The target is the globin domain of B0361.4, an uncharacterized protein from Caenorhabditis elegans.

Target sequence: LVPSLNRLRIQQCFKAAKPSIGDAIMKRAAASRAEMRTMLSKMNEKQIECLGKQMFELITDAVENADKSEKVLTHARQLGGTYASLCPLGFRPDLFAPLADAAIAECVKLDGVHKRCETLSAWSQLFSALFTGVRDGYY

Starting minibinder, 68 residues: SNYSIEGLIDLLDRLGDDFGIDADDEVVDLVAALADDGVSFARLYRIVRRAGARGFRDEVRALWRARQ

Computed backbone of the complex, before any changes:
Amino acid sequence: LVPSLNRLRIQQCFKAAKPSIGDAIMKRAAASRAEMRTMLSKMNEKQIECLGKQMFELITDAVENADKSEKVLTHARQLGGTYASLCPLGFRPDLFAPLADAAIAECVKLDGVHKRCETLSAWSQLFSALFTGVRDGYY
Amino acid sequence: SNYSIEGLIDLLDRLGDDFGIDADDEVVDLVAALADDGVSFARLYRIVRRAGARGFRDEVRALWRARQ
Repeated sequence: LVPSLNRLRIQQCFKAAKPSIGDAIMKRAAASRAEMRTMLSKMNEKQIECLGKQMFELITDAVENADKSEKVLTHARQLGGTYASLCPLGFRPDLFAPLADAAIAECVKLDGVHKRCETLSAWSQLFSALFTGVRDGYY
Repeated sequence: SNYSIEGLIDLLDRLGDDFGIDADDEVVDLVAALADDGVSFARLYRIVRRAGARGFRDEVRALWRARQ
């Protein structure tokens, strides 16, 4: 999914992660795009928590299994299917970009060290690969 | 294993920054494997000082083979 050095940076950074990061990602995406807010307004709190948990679980799988790219991409495609089921609520594929941007921003916050540019690059590369899988599963 | 992931990242960054070592997947995986096997960071620095950027990869390959 990512080069070995970037995998190490991601692993080090993700040590600080808590399951609540998925909820933070959803909140950040909603803050950045009105269409995301509109979709979430049609969901109850438990459904929104489920989306956040699913995002967290995919990130965790990616961090733990970065050397097993097909396993991780299969998981990403399953999440893509979940978002396809949200089309009646207003989800559209152009919302994947703000969602990925939100995920990157929240994960980079886990790293307080001087290597922020390298860590941002590593997370960006990971989420680019993951969201290729998510889009594949969506369609 | 007697190193932290943060320490390994710092070593690899310094190998690139100070010694011009391209930290591709082979170099990263060999250095990590040697560190896991007990090779000290000090020894890895001595290797790069002796062998330079061009010789480092061959030296760590040879060291890994010798420890198998």

The site is a target helix where L5 and L8 lie among polar and basic residues, including S4, R7, R9 and Q12, beside a loop bearing H114 and K115. The binder faces it with helices 1 and 2. Every structure and outcome here is a model's prediction, plausible but untested by experiment.

## Design 1

Problem: Binder I5, in helix 1, rests against target L8 and Q12, while binder A23, in a loop, grazes target L5. Rate I5E + A23F as positive, negative, or null for affinity.

Solution: Strongly negative, the model predicts. It finds no reliable binding arrangement. A charge beside target L8 may be costly, though the bulky phenylalanine could also contribute.

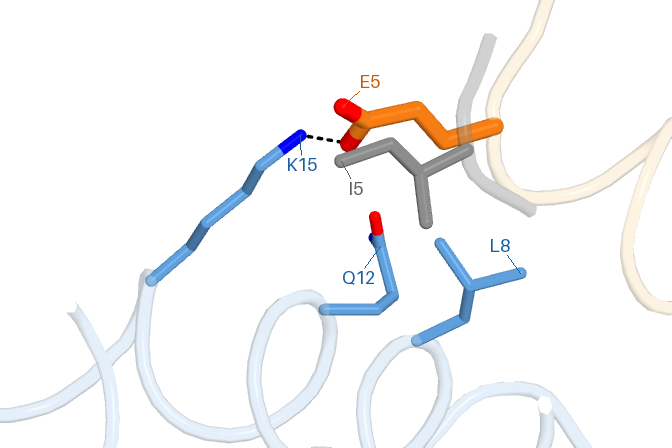
I5E near target L8, Q12 and K15, with the old side chain gray, the new orange and target residues blue. These views use one predicted model apiece and draw its polar contacts as dashes; the description keeps to bonds found in a majority of the models.

## Design 2

Problem: Binder D17, in helix 1, brushes target K115. Binder D25, in helix 2, lies against target S4 and hydrogen-bonds to its backbone. Would D17E + D25Y hurt the binder's grip?

Solution: Yes, predicted binding weakens greatly, and the binder's placement becomes uncertain. Tyrosine may fit poorly where aspartate meets the backbone, but this pair cannot separate the mutations.

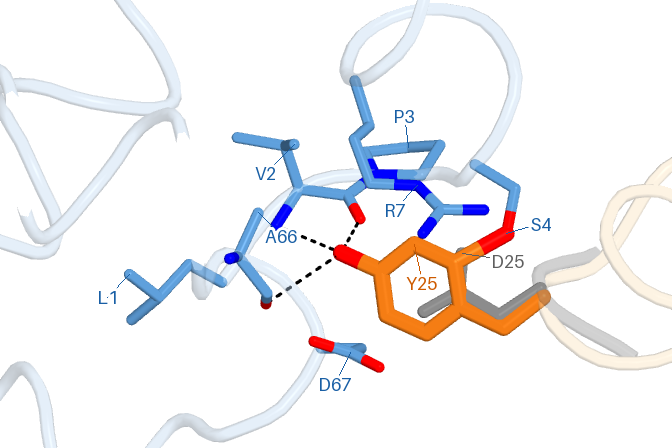
D25Y near target P3, S4 and R7, with the old binder overlaid on the new pose.

## Design 3

Problem: What's the binding verdict on I5Y + D25Q, which changes the binder's contacts with target L8 and Q12 and with target S4, respectively?

Solution: Unfavorable: much weaker predicted binding. No convincing complex emerges. Both replacements are larger, so either might crowd its partners.

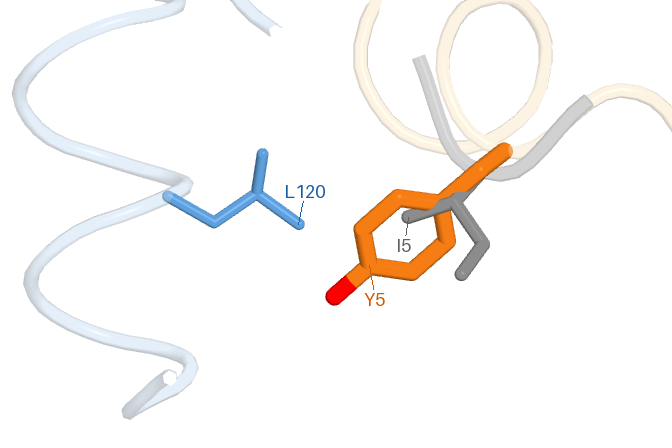
I5Y near target L120, with the old binder overlaid on the new pose.

## Design 4

Problem: Binder E6, in helix 1, leans on target Q12, and binder D25 holds target S4. Is E6S + D25A a stronger binder?

Solution: No, it is predicted to be far weaker, with no dependable placement. Alanine's side chain cannot hydrogen-bond to the target backbone, a plausible cause, although E6S may share the blame.

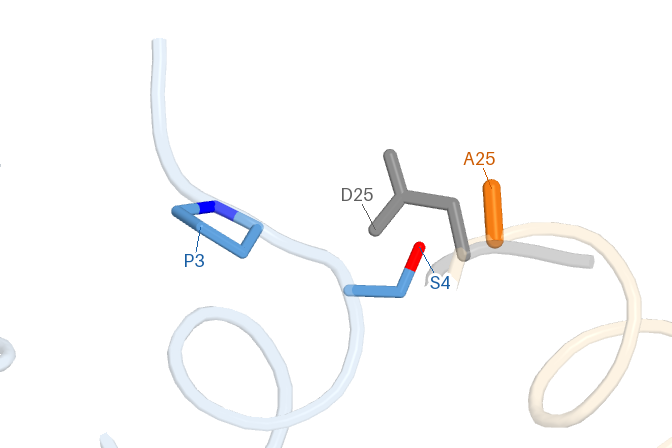
D25A beside target P3 and S4.

## Design 5

Problem: Binder L8, in helix 1, meets the target's own L8, and binder D25 engages target S4. Explain what L8M + D25Y does to binding.

Solution: It severely impairs modelled binding, leaving the pose unresolved. Losing D25 is a recurring suspect, though always alongside another mutation. The start remains the best design so far.

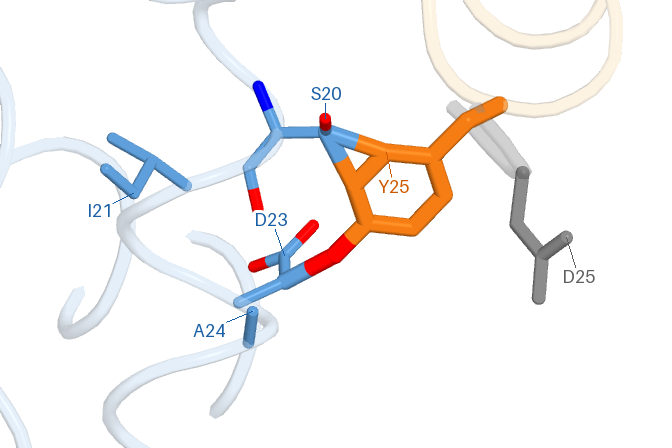
D25Y near target S20, I21, D23 and A24, with the old binder overlaid on the new pose.

## Design 6

Problem: Binder D17 only just reaches target K115. Rate D17E alone as positive, negative, or null for affinity.

Solution: Null, most likely, by the model's estimate. The longer glutamate forms a salt bridge with target K115, perhaps too exposed to water to add much. It is not kept, but its harmlessness implicates D25Y in design 2.

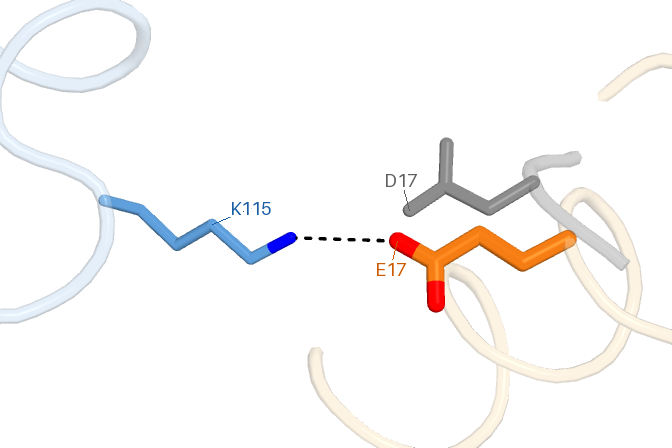
D17E beside target K115.

## Design 7

Problem: Binder I5 touches target L8 and Q12, and binder D29, in helix 2, hydrogen-bonds to target S4. Would I5L + D29E loosen the grip?

Solution: No, it is predicted to improve it, making this the best design so far. Binder L5 keeps both partners and adds target Q11, while E29 retains the hydrogen bond and binder E6 eases off target Q12. Leucine's shape may suit this surface better, though the pair alone cannot establish that.

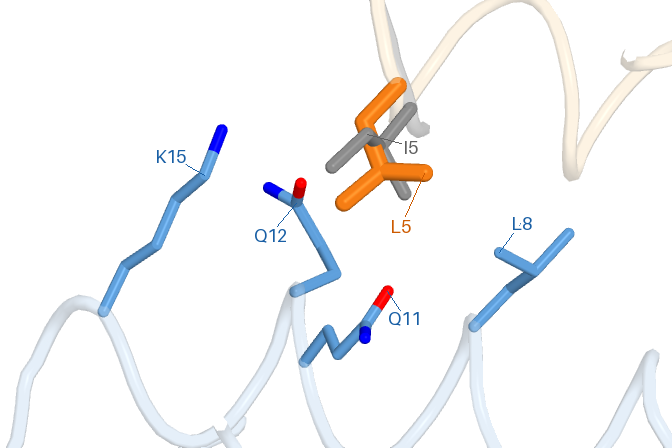
I5L among target L8, Q11, Q12 and K15.

## Design 8

Problem: Binder D17 now has no lasting partner, while binder E29 bonds to target S4. What's the verdict on D17W + E29S?

Solution: Unfavorable: much weaker computed binding. W17 merely skims target E118, S29 loses contact, and binder D25 stops nestling against target S4. A new salt bridge from binder D10 to target K115 does not compensate. Serine may be too short, though tryptophan could also interfere.

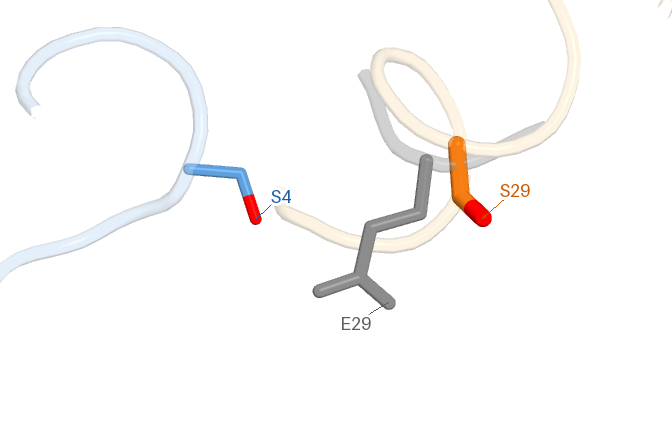
E29S near target S4.

## Design 9

Problem: Binder L12, in helix 1, sits against target L5, and binder D17 remains free. Is L12V + D17Q a stronger binder?

Solution: No, it is modelled as weaker. V12 still meets target L5, and Q17 finds no partner. Binder L5 gains target K15, while target Q12 trades binder I9 for E6. Valine may fill the space less well, or removing a negative charge near target K115 may matter.

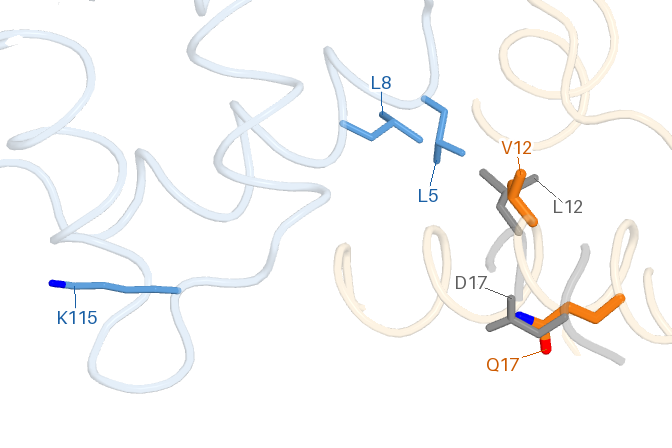
L12V + D17Q with target L5, L8 and K115.

## Design 10

Problem: Explain what L12M does to binding when it alone replaces the binder leucine facing target L5.

Solution: It leaves predicted binding essentially unchanged and is not kept. M12 preserves the contact, so a flexible hydrophobic chain seems an adequate substitute. Binder E6 reaches target V113, and binder I9 and D13 reach target H114, without evident benefit.

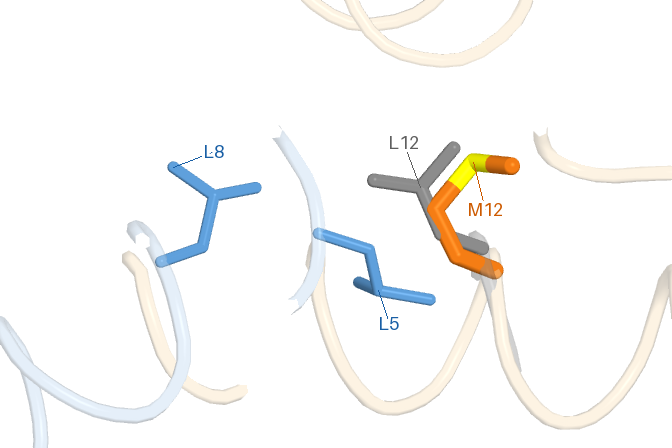
L12M beside target L5 and L8.

## Design 11

Problem: Binder E6 lightly touches target Q12, and binder L8 presses on target L8. Is E6R + L8P positive, negative, or null for affinity?

Solution: Strongly negative, the model suggests. R6 lies against target Q12 and forms a salt bridge with target D111, but P8 loses contact, and neighboring interactions rearrange. Proline lacks the backbone hydrogen a helix needs, so it probably distorts helix 1, although its effect is not isolated.

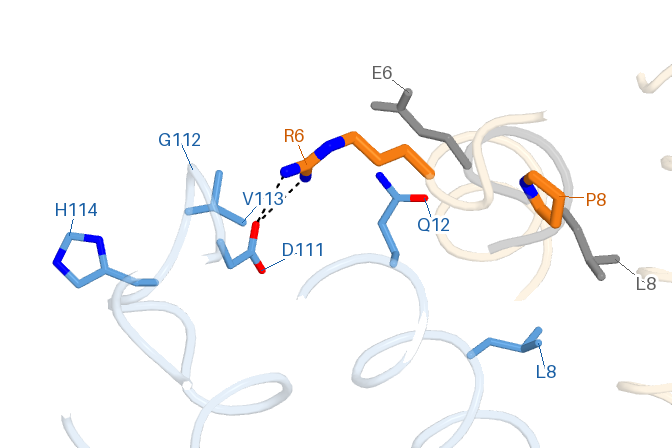
E6R + L8P with target L8, Q12 and D111.

## Design 12

Problem: Binder E29 hydrogen-bonds to target S4. Would shortening it with E29D hurt the grip?

Solution: No, predicted binding improves, giving a new best design so far. D29 keeps that bond and adds a salt bridge to target R7, presumably because the shorter chain positions its carboxylate for both. Only I5L now differs from the start, which supports crediting it for design 7.

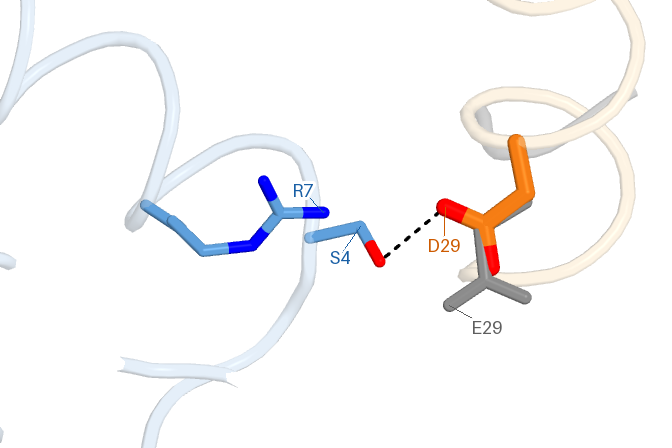
E29D with target S4 and R7.

## Design 13

Problem: Binder E6 grazes target Q12, and binder A32, in helix 2, makes no persistent contact. What's the verdict on E6A + A32T?

Solution: Favorable: stronger predicted binding, and both mutations carry forward. The backbone of A6 hydrogen-bonds to target Q12, while T32 brushes target L8. A closer approach to Q12 or extra cover for L8 could be responsible.

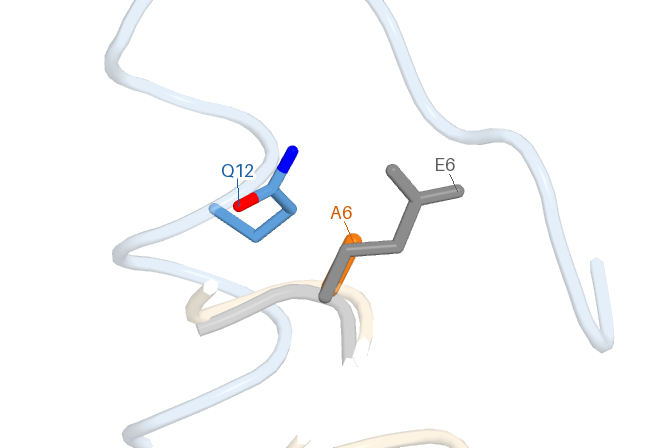
E6A beside target Q12.

## Design 14

Problem: Binder A6 bonds through its backbone to target Q12, and binder D25 bonds to the backbone of target S4. Is A6K + D25N a stronger binder?

Solution: No, it is expected to bind about as well, and is set aside. Both bonds survive, and K6 adds a hydrogen bond to target H114, while binder D29 loses target R7. Asparagine's resemblance to aspartate suggests that size and hydrogen bonding matter more than charge at position 25.

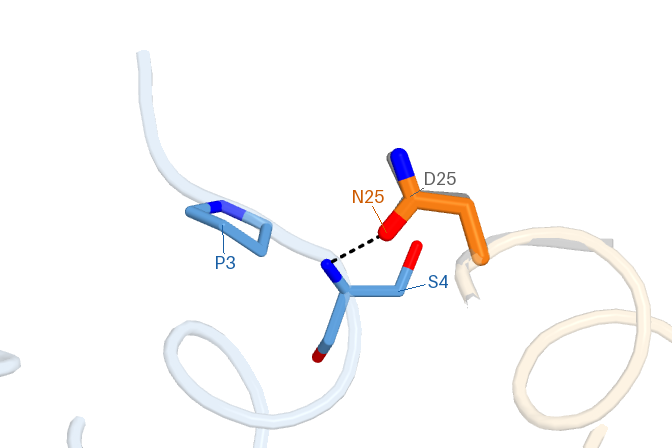
D25N beside target P3 and S4.

## Design 15

Problem: Binder D29 engages target S4 and R7, whereas binder A62, in helix 4, has no regular target partner. Explain what D29E + A62R does to binding.

Solution: It leaves computed binding about the same, so neither mutation stays. E29 keeps target S4 but loses R7, and R62 contacts nothing steadily. Binder I9, D10 and D25 gain interactions with target R9, H114 and S4, respectively, which may offset the cost that design 12 would suggest.

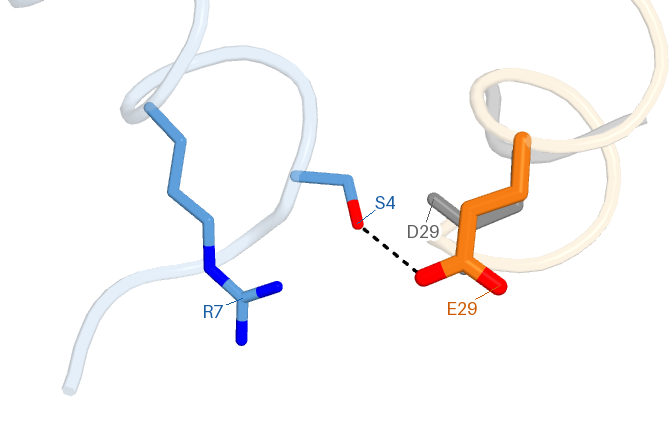
D29E with target S4 and R7.

## Design 16

Problem: Binder A6 bonds to target Q12, and binder D29 holds target S4 and R7. Rate A6T + D29S as positive, negative, or null.

Solution: Negative, by a large predicted margin. T6 hydrogen-bonds to target Q12 and touches H114, and helix 1 gains other contacts. However, S29 loses both partners, and binder D25 sits less snugly on target S4. The echo of design 8 points toward serine, though neither design tests it alone.

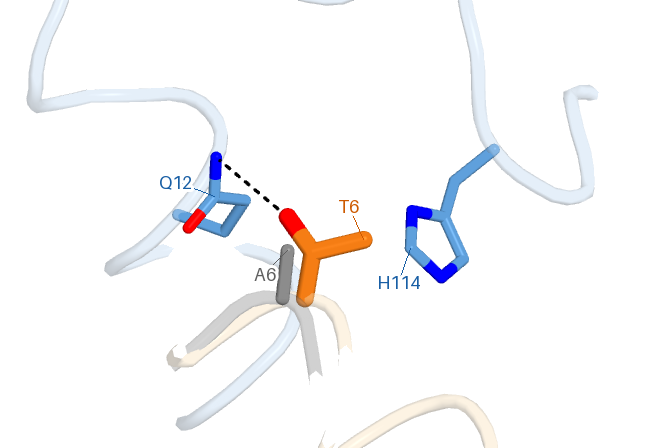
A6T with target Q12 and H114.

## What the target favors

The best design overall is design 13, which carries I5L + E6A + A32T and is predicted to bind far better than the start.

Final sequence: SNYSLAGLIDLLDRLGDDFGIDADDEVVDLVTALADDGVSFARLYRIVRRAGARGFRDEVRALWRARQ

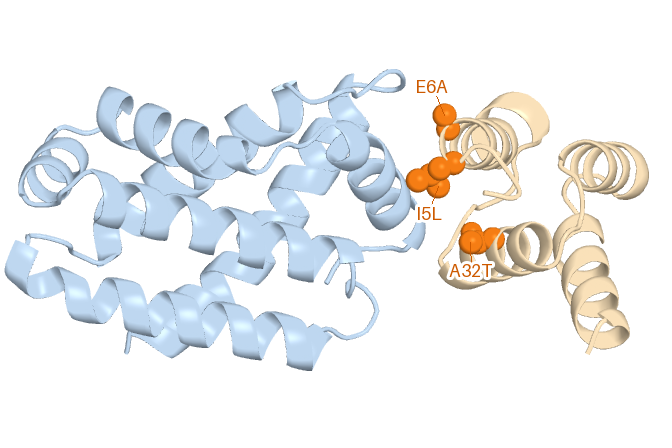
The final complex, with the target pale blue, the binder pale orange and the side chains of I5L + E6A + A32T as orange spheres.

On binder helix 1, the predictions favor a hydrophobic face: leucine at position 5 against target L8, Q11, Q12 and K15, binder L8 and I9 over target L8, and leucine or methionine at position 12 against target L5. Binder D13 and D17 form salt bridges with target R9 and K115, respectively, although D13 is never varied. Alanine at 6 and threonine at 32 are favored as a pair.

On helix 2, binder V28 covers target S4 and L5, flanked by short hydrogen-bond acceptors. The predictions favor aspartate, or possibly asparagine, at 25 for the backbone of target S4, and aspartate at 29 for target S4 and R7.

They argue against tyrosine at binder position 25. With less certainty, because the mutations come in pairs, they also disfavor glutamine or alanine there, glutamate or tyrosine at 5, proline at 8, valine at 12 and serine at 29.